Nanobody variants against the restriction alleviation protein Lar

The target is Lar, a small bacterial restriction alleviation protein. Its binding site spans strands and neighbouring loops, mixing hydrophobic side chains, exposed backbone and acidic residues.

Target sequence: MDITEEIELHDCPICAGAGLIEEEDHGYYVACLDCGSYTGTVGYKDEDGRKQAAERAAMLWNTGKVINSAPGE

Starting nanobody: QVQLQESGGGLVQAGGSLRLSCAASGTISSINIDGWYRQAPGKEREFVAAISSRGRTEYADSVKGRFTISRDNAKNTVYLQMNSLKPEDTAVYYCAVLEIYHDLGRSEFYWGQGTQVTVSS

Numbering runs sequentially along each chain, without an antibody scheme. All structures and outcomes here are computed, and none is measured. Each variant is made from, and compared with, the best design so far, called the incumbent.

I100V shortens a CDR3 residue that rests against the target's Tyr29 and Tyr38. Would it be a step backward? No, the prediction is a step forward, and this variant becomes the incumbent. Valine keeps contact with both rings, and the binder's His102 gains a hydrogen bond to target Thr41. The smaller side chain may let the loop settle differently.

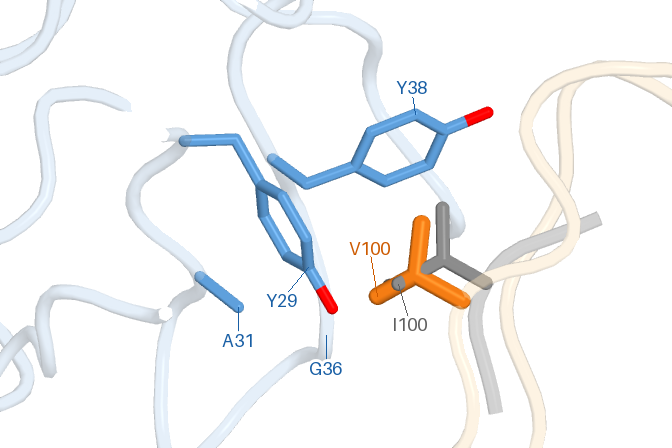
I100V beside target Tyr29 and Tyr38, with the old side chain gray, the new one orange and target residues blue. Each close-up shows one of several predicted models, with close polar atoms joined by dashes; the discussion ignores those that don't recur across predictions.

I31Y+A50I changes Ile31 in CDR1, which touches target Glu22 and Glu24, and Ala50 in CDR2, which touches target Leu33. Does it make the association less stable? Yes, the modelled association is far less stable. Tyr31 retains only Glu24. Ile50 reaches target Leu20 as well as Leu33, but the binder's Ser52 and Glu58 lose their respective contacts with those leucines. Added bulk may displace CDR2, though either mutation could be responsible.

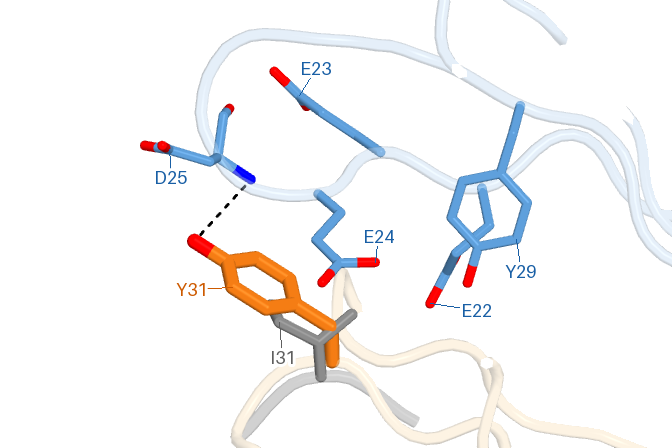
I31Y near target Glu22, Glu23 and Glu24.

R56E replaces a CDR2 arginine that hydrogen-bonds to target Thr4 and lies along Leu20 and Ile21. What is the net effect on binding? A large predicted loss. The variant cannot be placed reliably on the target, so its contacts are unknown. Charge reversal is a likely cause, since target Asp2, Glu5 and Glu22 are nearby and would repel a glutamate.

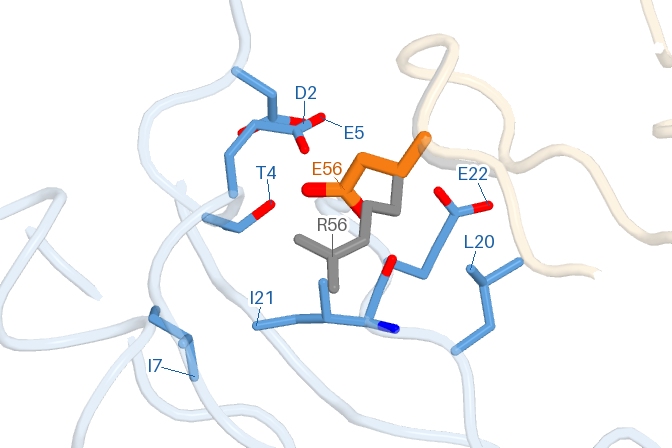
R56E laid onto the earlier design's pose, near target Asp2, Thr4, Glu5, Leu20 and Ile21.

S52N+R56K alters the same arginine along with the binder's Ser52, which touches target Leu20. Would this set the binder back? No, it is predicted to move it forward, and both mutations join I100V in the incumbent. Asn52 keeps Leu20, reaches Glu22 and hydrogen-bonds to the backbone of Ile21. Lys56 preserves the positive charge, the bond to the Thr4 backbone and the contacts with Leu20 and Ile21. An amide suits exposed strand backbone, but the credit cannot be divided between the mutations.

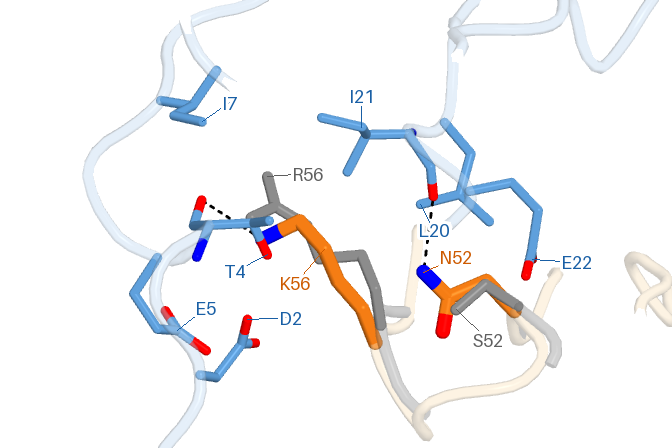
S52N+R56K beside target Thr4, Leu20, Ile21 and Glu22.

N32I+I33V changes CDR1, where Asn32 only grazes target Glu22 and Ile33 leans on target Leu20. Is the association less stable? Yes, much less so in the prediction. Ile32 finds no lasting partner, Val33 still meets Leu20, and the binder's Lys56 loses some contact with target Thr4. These small shifts do not explain so large a loss; the loop's own shape may be affected.

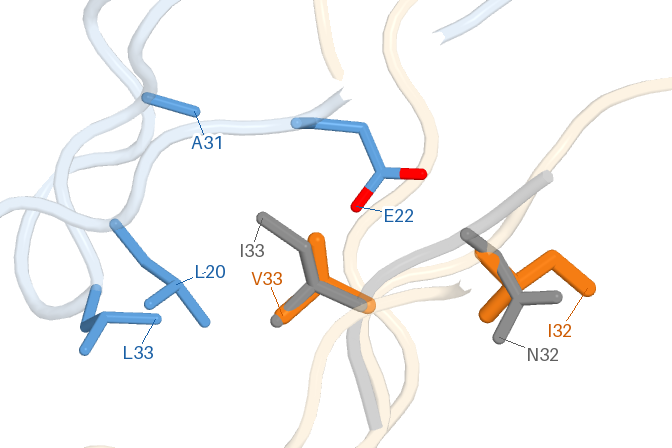
N32I+I33V near target Leu20, Glu22 and Leu33.

I28T+E58R replaces the binder's Ile28, which has no regular contact with the target, and Glu58 in CDR2, which rests on target Leu33. What is the net effect? Essentially none is predicted, so the incumbent stays. Thr28 remains out of contact, while Arg58 keeps Leu33, reaches Ala18 and hydrogen-bonds to the backbone of Gly19. Extra contacts need not make a better design.

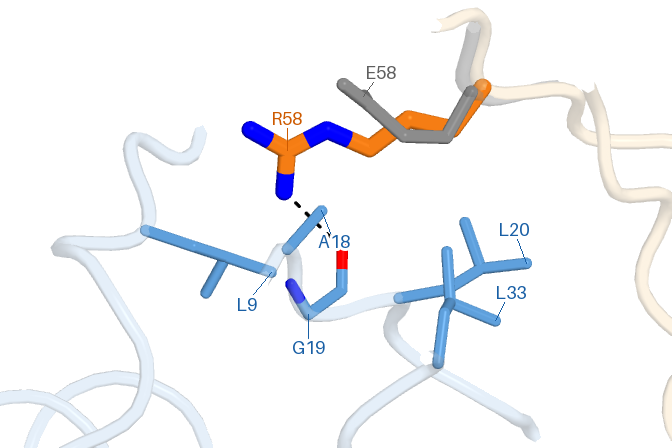
E58R beside target Ala18, Gly19 and Leu33.

N52L+S53T changes adjacent CDR2 residues. Asn52 touches target Leu20 and Glu22 and bonds to the Ile21 backbone, while Ser53 hydrogen-bonds to Glu22 and the Glu23 backbone. Would this be a step backward? Yes, predicted binding worsens sharply, and no trustworthy binding position emerges. Leucine cannot make the amide's hydrogen bond, and threonine's extra methyl may crowd a close polar fit. Either could account for the loss.

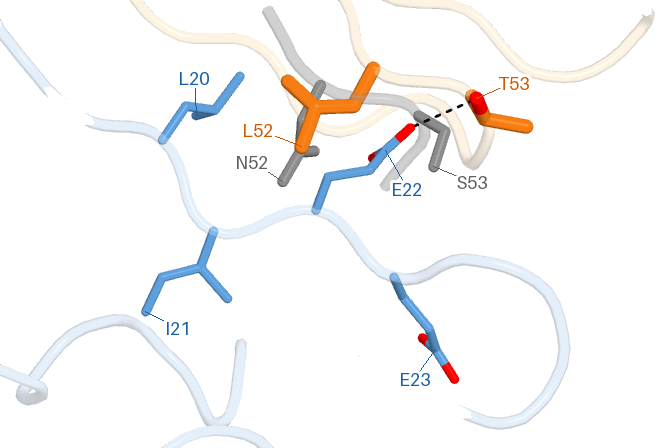
N52L+S53T along target Leu20, Ile21, Glu22 and Glu23.

I31D+I33P replaces the CDR1 isoleucines, the first touching target Glu22 and Glu24 and the second Leu20. Does the complex become less stable? Yes, its computed stability falls. Asp31 touches only Glu24, and Pro33 trades Leu20 for Glu22. The backbone of the binder's Asn32 gains a bond to Glu22, which apparently cannot offset a lost hydrophobic contact, an acid placed among acids, or both.

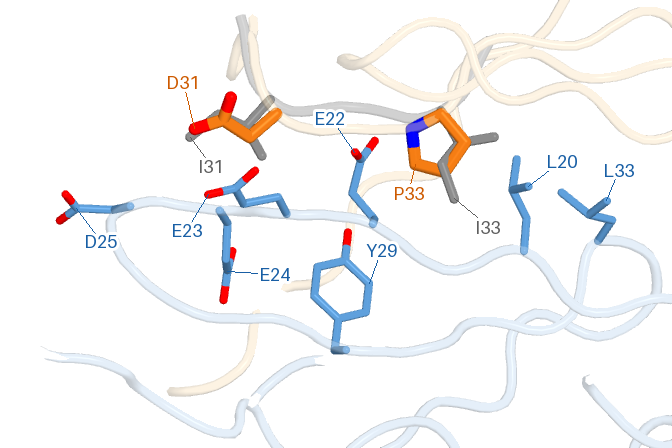
I31D+I33P near target Leu20, Glu22 and Glu24.

A50Y puts an aromatic ring where the binder's alanine meets target Leu33. What is the net effect on binding? The prediction is a heavy loss, with no dependable arrangement of the complex. Leu33 is already surrounded by the binder's Tyr37, Phe47, Ala50 and Glu58, so there is probably no room for a ring. Crowding would also fit the earlier result with isoleucine here.

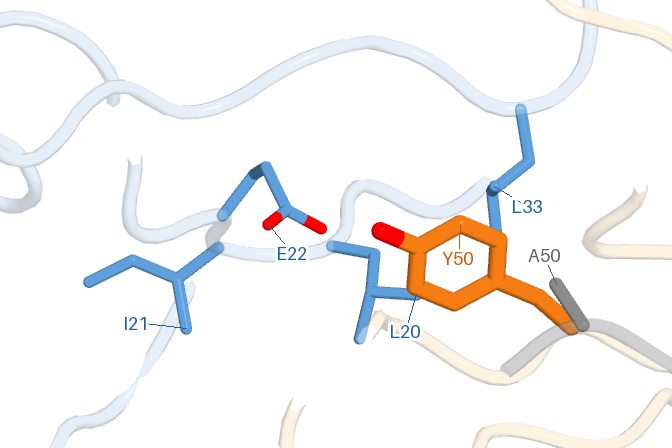
A50Y laid onto the earlier design's pose, near target Leu20 and Leu33.

A50F+S53Y changes that alanine beside target Leu33 and the serine that bonds to target Glu22 and Glu23. Would the binder lose ground? Yes, predicted binding is far worse, and the variant's placement is uncertain. Phenylalanine probably crowds Leu33 as tyrosine would, while Tyr53 carries its hydroxyl too far out to stand in for serine. The damage cannot be assigned to either alone.

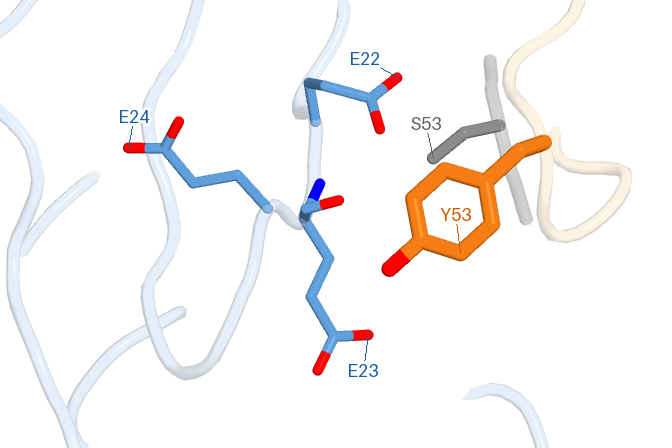
S53Y laid onto the earlier design's pose, near target Glu22, Glu23 and Glu24.

I33L+I51Q alters the binder's Ile33, which rests on target Leu20, and Ile51, which only brushes it. Is the association less stable? Yes, the modelled association weakens. The new leucine touches Leu20 and Glu22, and Gln51 stays marginal, but the binder's Ile31 loses Glu22 and Glu24. Leucine may shift CDR1, or glutamine may disturb the nanobody's core, toward which position 51 usually points.

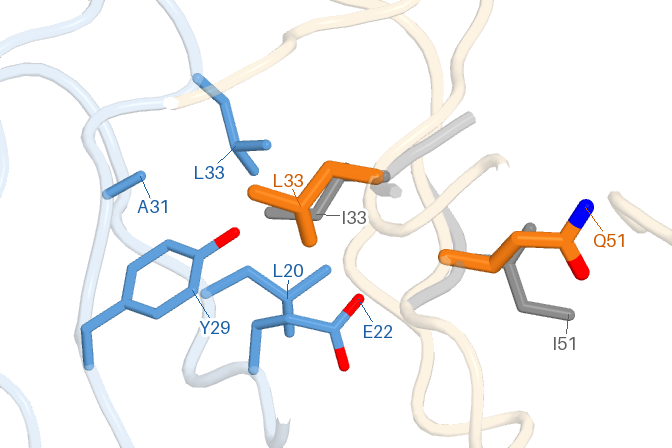
I33L+I51Q near target Leu20, Glu22 and Leu33.

I31N puts a neutral amide in place of the isoleucine touching target Glu22 and Glu24. What is the net effect? No appreciable change is predicted, and the incumbent stands. Asn31 keeps only Glu24, and the binder's Phe109 loses target Cys35. Position 31 seems not to need a hydrophobic side chain, and losing its Glu22 contact probably does not explain the earlier tyrosine and aspartate results.

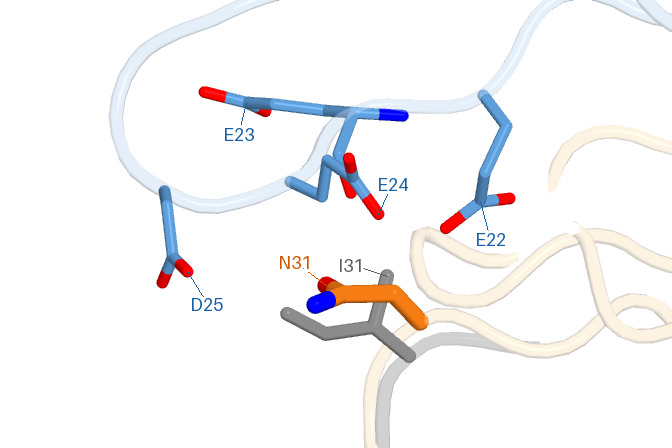
I31N near target Glu22, Glu23 and Glu24.

S107R+F109L changes CDR3. Ser107 touches target Tyr38 and hydrogen-bonds to Ser69 and the Gly36 backbone, while Phe109 covers Asp34, Cys35 and Gly36. Would this be a step backward? Yes, a long one for predicted binding. Arg107 bonds to the Cys35 and Gly36 backbone but loses Ser69, and Leu109 moves to target Leu33. The binder's Tyr37, Phe47 and Ala50 all lose Leu33, while its Tyr37 and Arg45 engage target Asp34. The binder seems to slide, giving up hydrophobic enclosure for polar contacts that do not compensate.

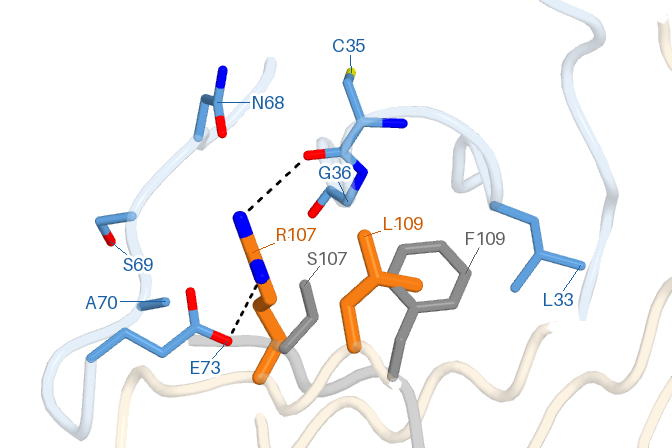
S107R+F109L near target Leu33, Cys35, Gly36 and Ser69.

E58R, now alone, replaces the glutamate resting on target Leu33. Does the association become less stable? No, computed stability hardly changes, and the incumbent is kept. Arg58 again adds target Ala18 and a bond to the Gly19 backbone, and the binder's Lys56 forms a salt bridge with target Glu5. The cost of ordering long, flexible side chains may cancel what these contacts offer.

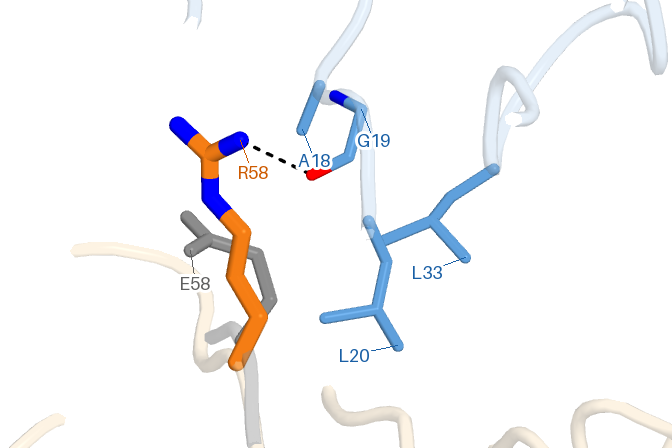
E58R near target Ala18, Gly19, Leu20 and Leu33.

V100I restores isoleucine where the binder's valine meets target Tyr29 and Tyr38. What is the net effect on binding? Next to none is predicted, so valine stays. Isoleucine touches both rings, and the bond from the binder's His102 to target Thr41 disappears. That bond again accompanies valine, but valine's earlier advantage may be modest or depend on the rest of the design.

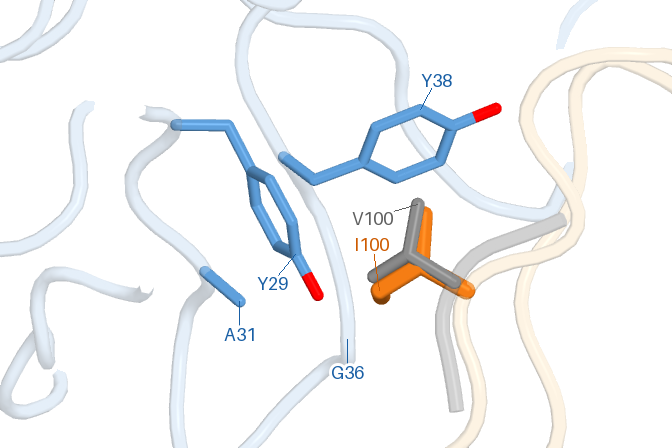
V100I beside target Tyr29 and Tyr38.

S29L+E58R changes the binder's Ser29, a CDR1 residue with no persistent target contact, and Glu58 beside target Leu33. Would it be a step backward? No, the prediction is a step forward, and both mutations enter the incumbent. Arg58 makes its familiar contacts with Ala18, Gly19 and Leu33. Leu29 stays off the target, and the binder's Ile31 loses Glu22 and Glu24. Since E58R alone was neutral, S29L appears to matter, by itself or together with the arginine. The contacts do not show why, though it may reshape CDR1.

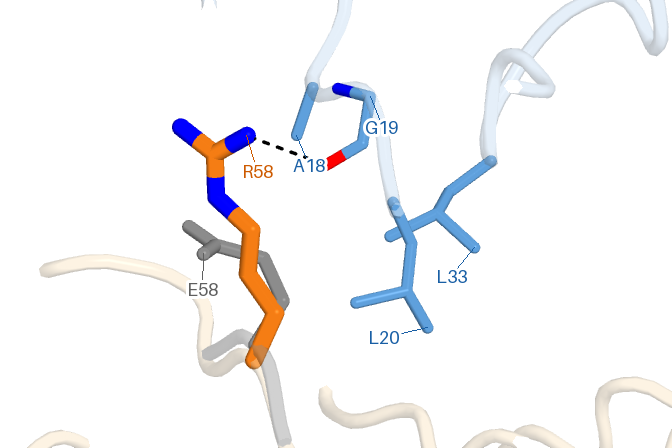
E58R among target Ala18, Gly19, Leu20 and Leu33.

The best design overall is therefore S29L+S52N+R56K+E58R+I100V. It is predicted to bind far better than the starting nanobody, with a confidently modelled interface.

Final nanobody: QVQLQESGGGLVQAGGSLRLSCAASGTILSINIDGWYRQAPGKEREFVAAINSRGKTRYADSVKGRFTISRDNAKNTVYLQMNSLKPEDTAVYYCAVLEVYHDLGRSEFYWGQGTQVTVSS

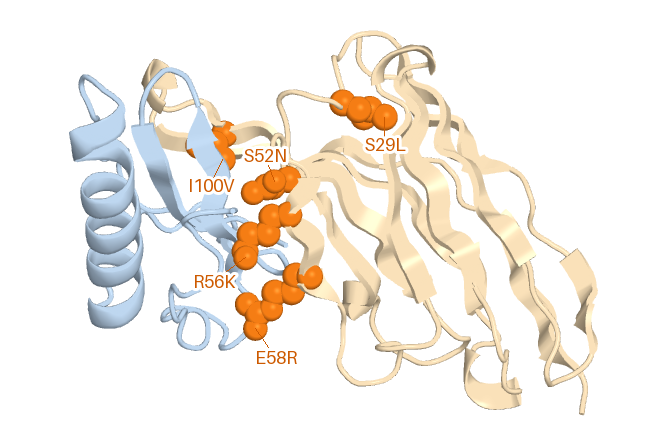
The whole final complex, with the target pale blue, the binder pale orange and side chains that differ from the start shown as orange spheres.

The predictions favor a binder that encloses target Leu33 with Tyr37, Phe47 and a small residue at position 50, and covers target Leu20 with Ile33 and CDR2. Along the target strand from Ile21 to Glu23, they favor compact hydrogen-bonding side chains, Asn52 and Ser53, with Arg54 pairing with Glu23. Binder position 56 suits a long, positively charged side chain, while position 58 accepts glutamate or arginine. In CDR3, the favored arrangement has valine or isoleucine at 100 against target Tyr29 and Tyr38, Ser107 bonding to Gly36 and Ser69, and Phe109 over Asp34 to Gly36. Binder position 31 tolerates asparagine, and leucine at 29 may help indirectly.

The clearest things to avoid, by these predictions, are an acid at binder position 56 and a large side chain at 50. Enlarging Ser53, removing the amide at 52, replacing Ile33, or changing Ser107 and Phe109 also looks risky, although that evidence comes only from paired mutations.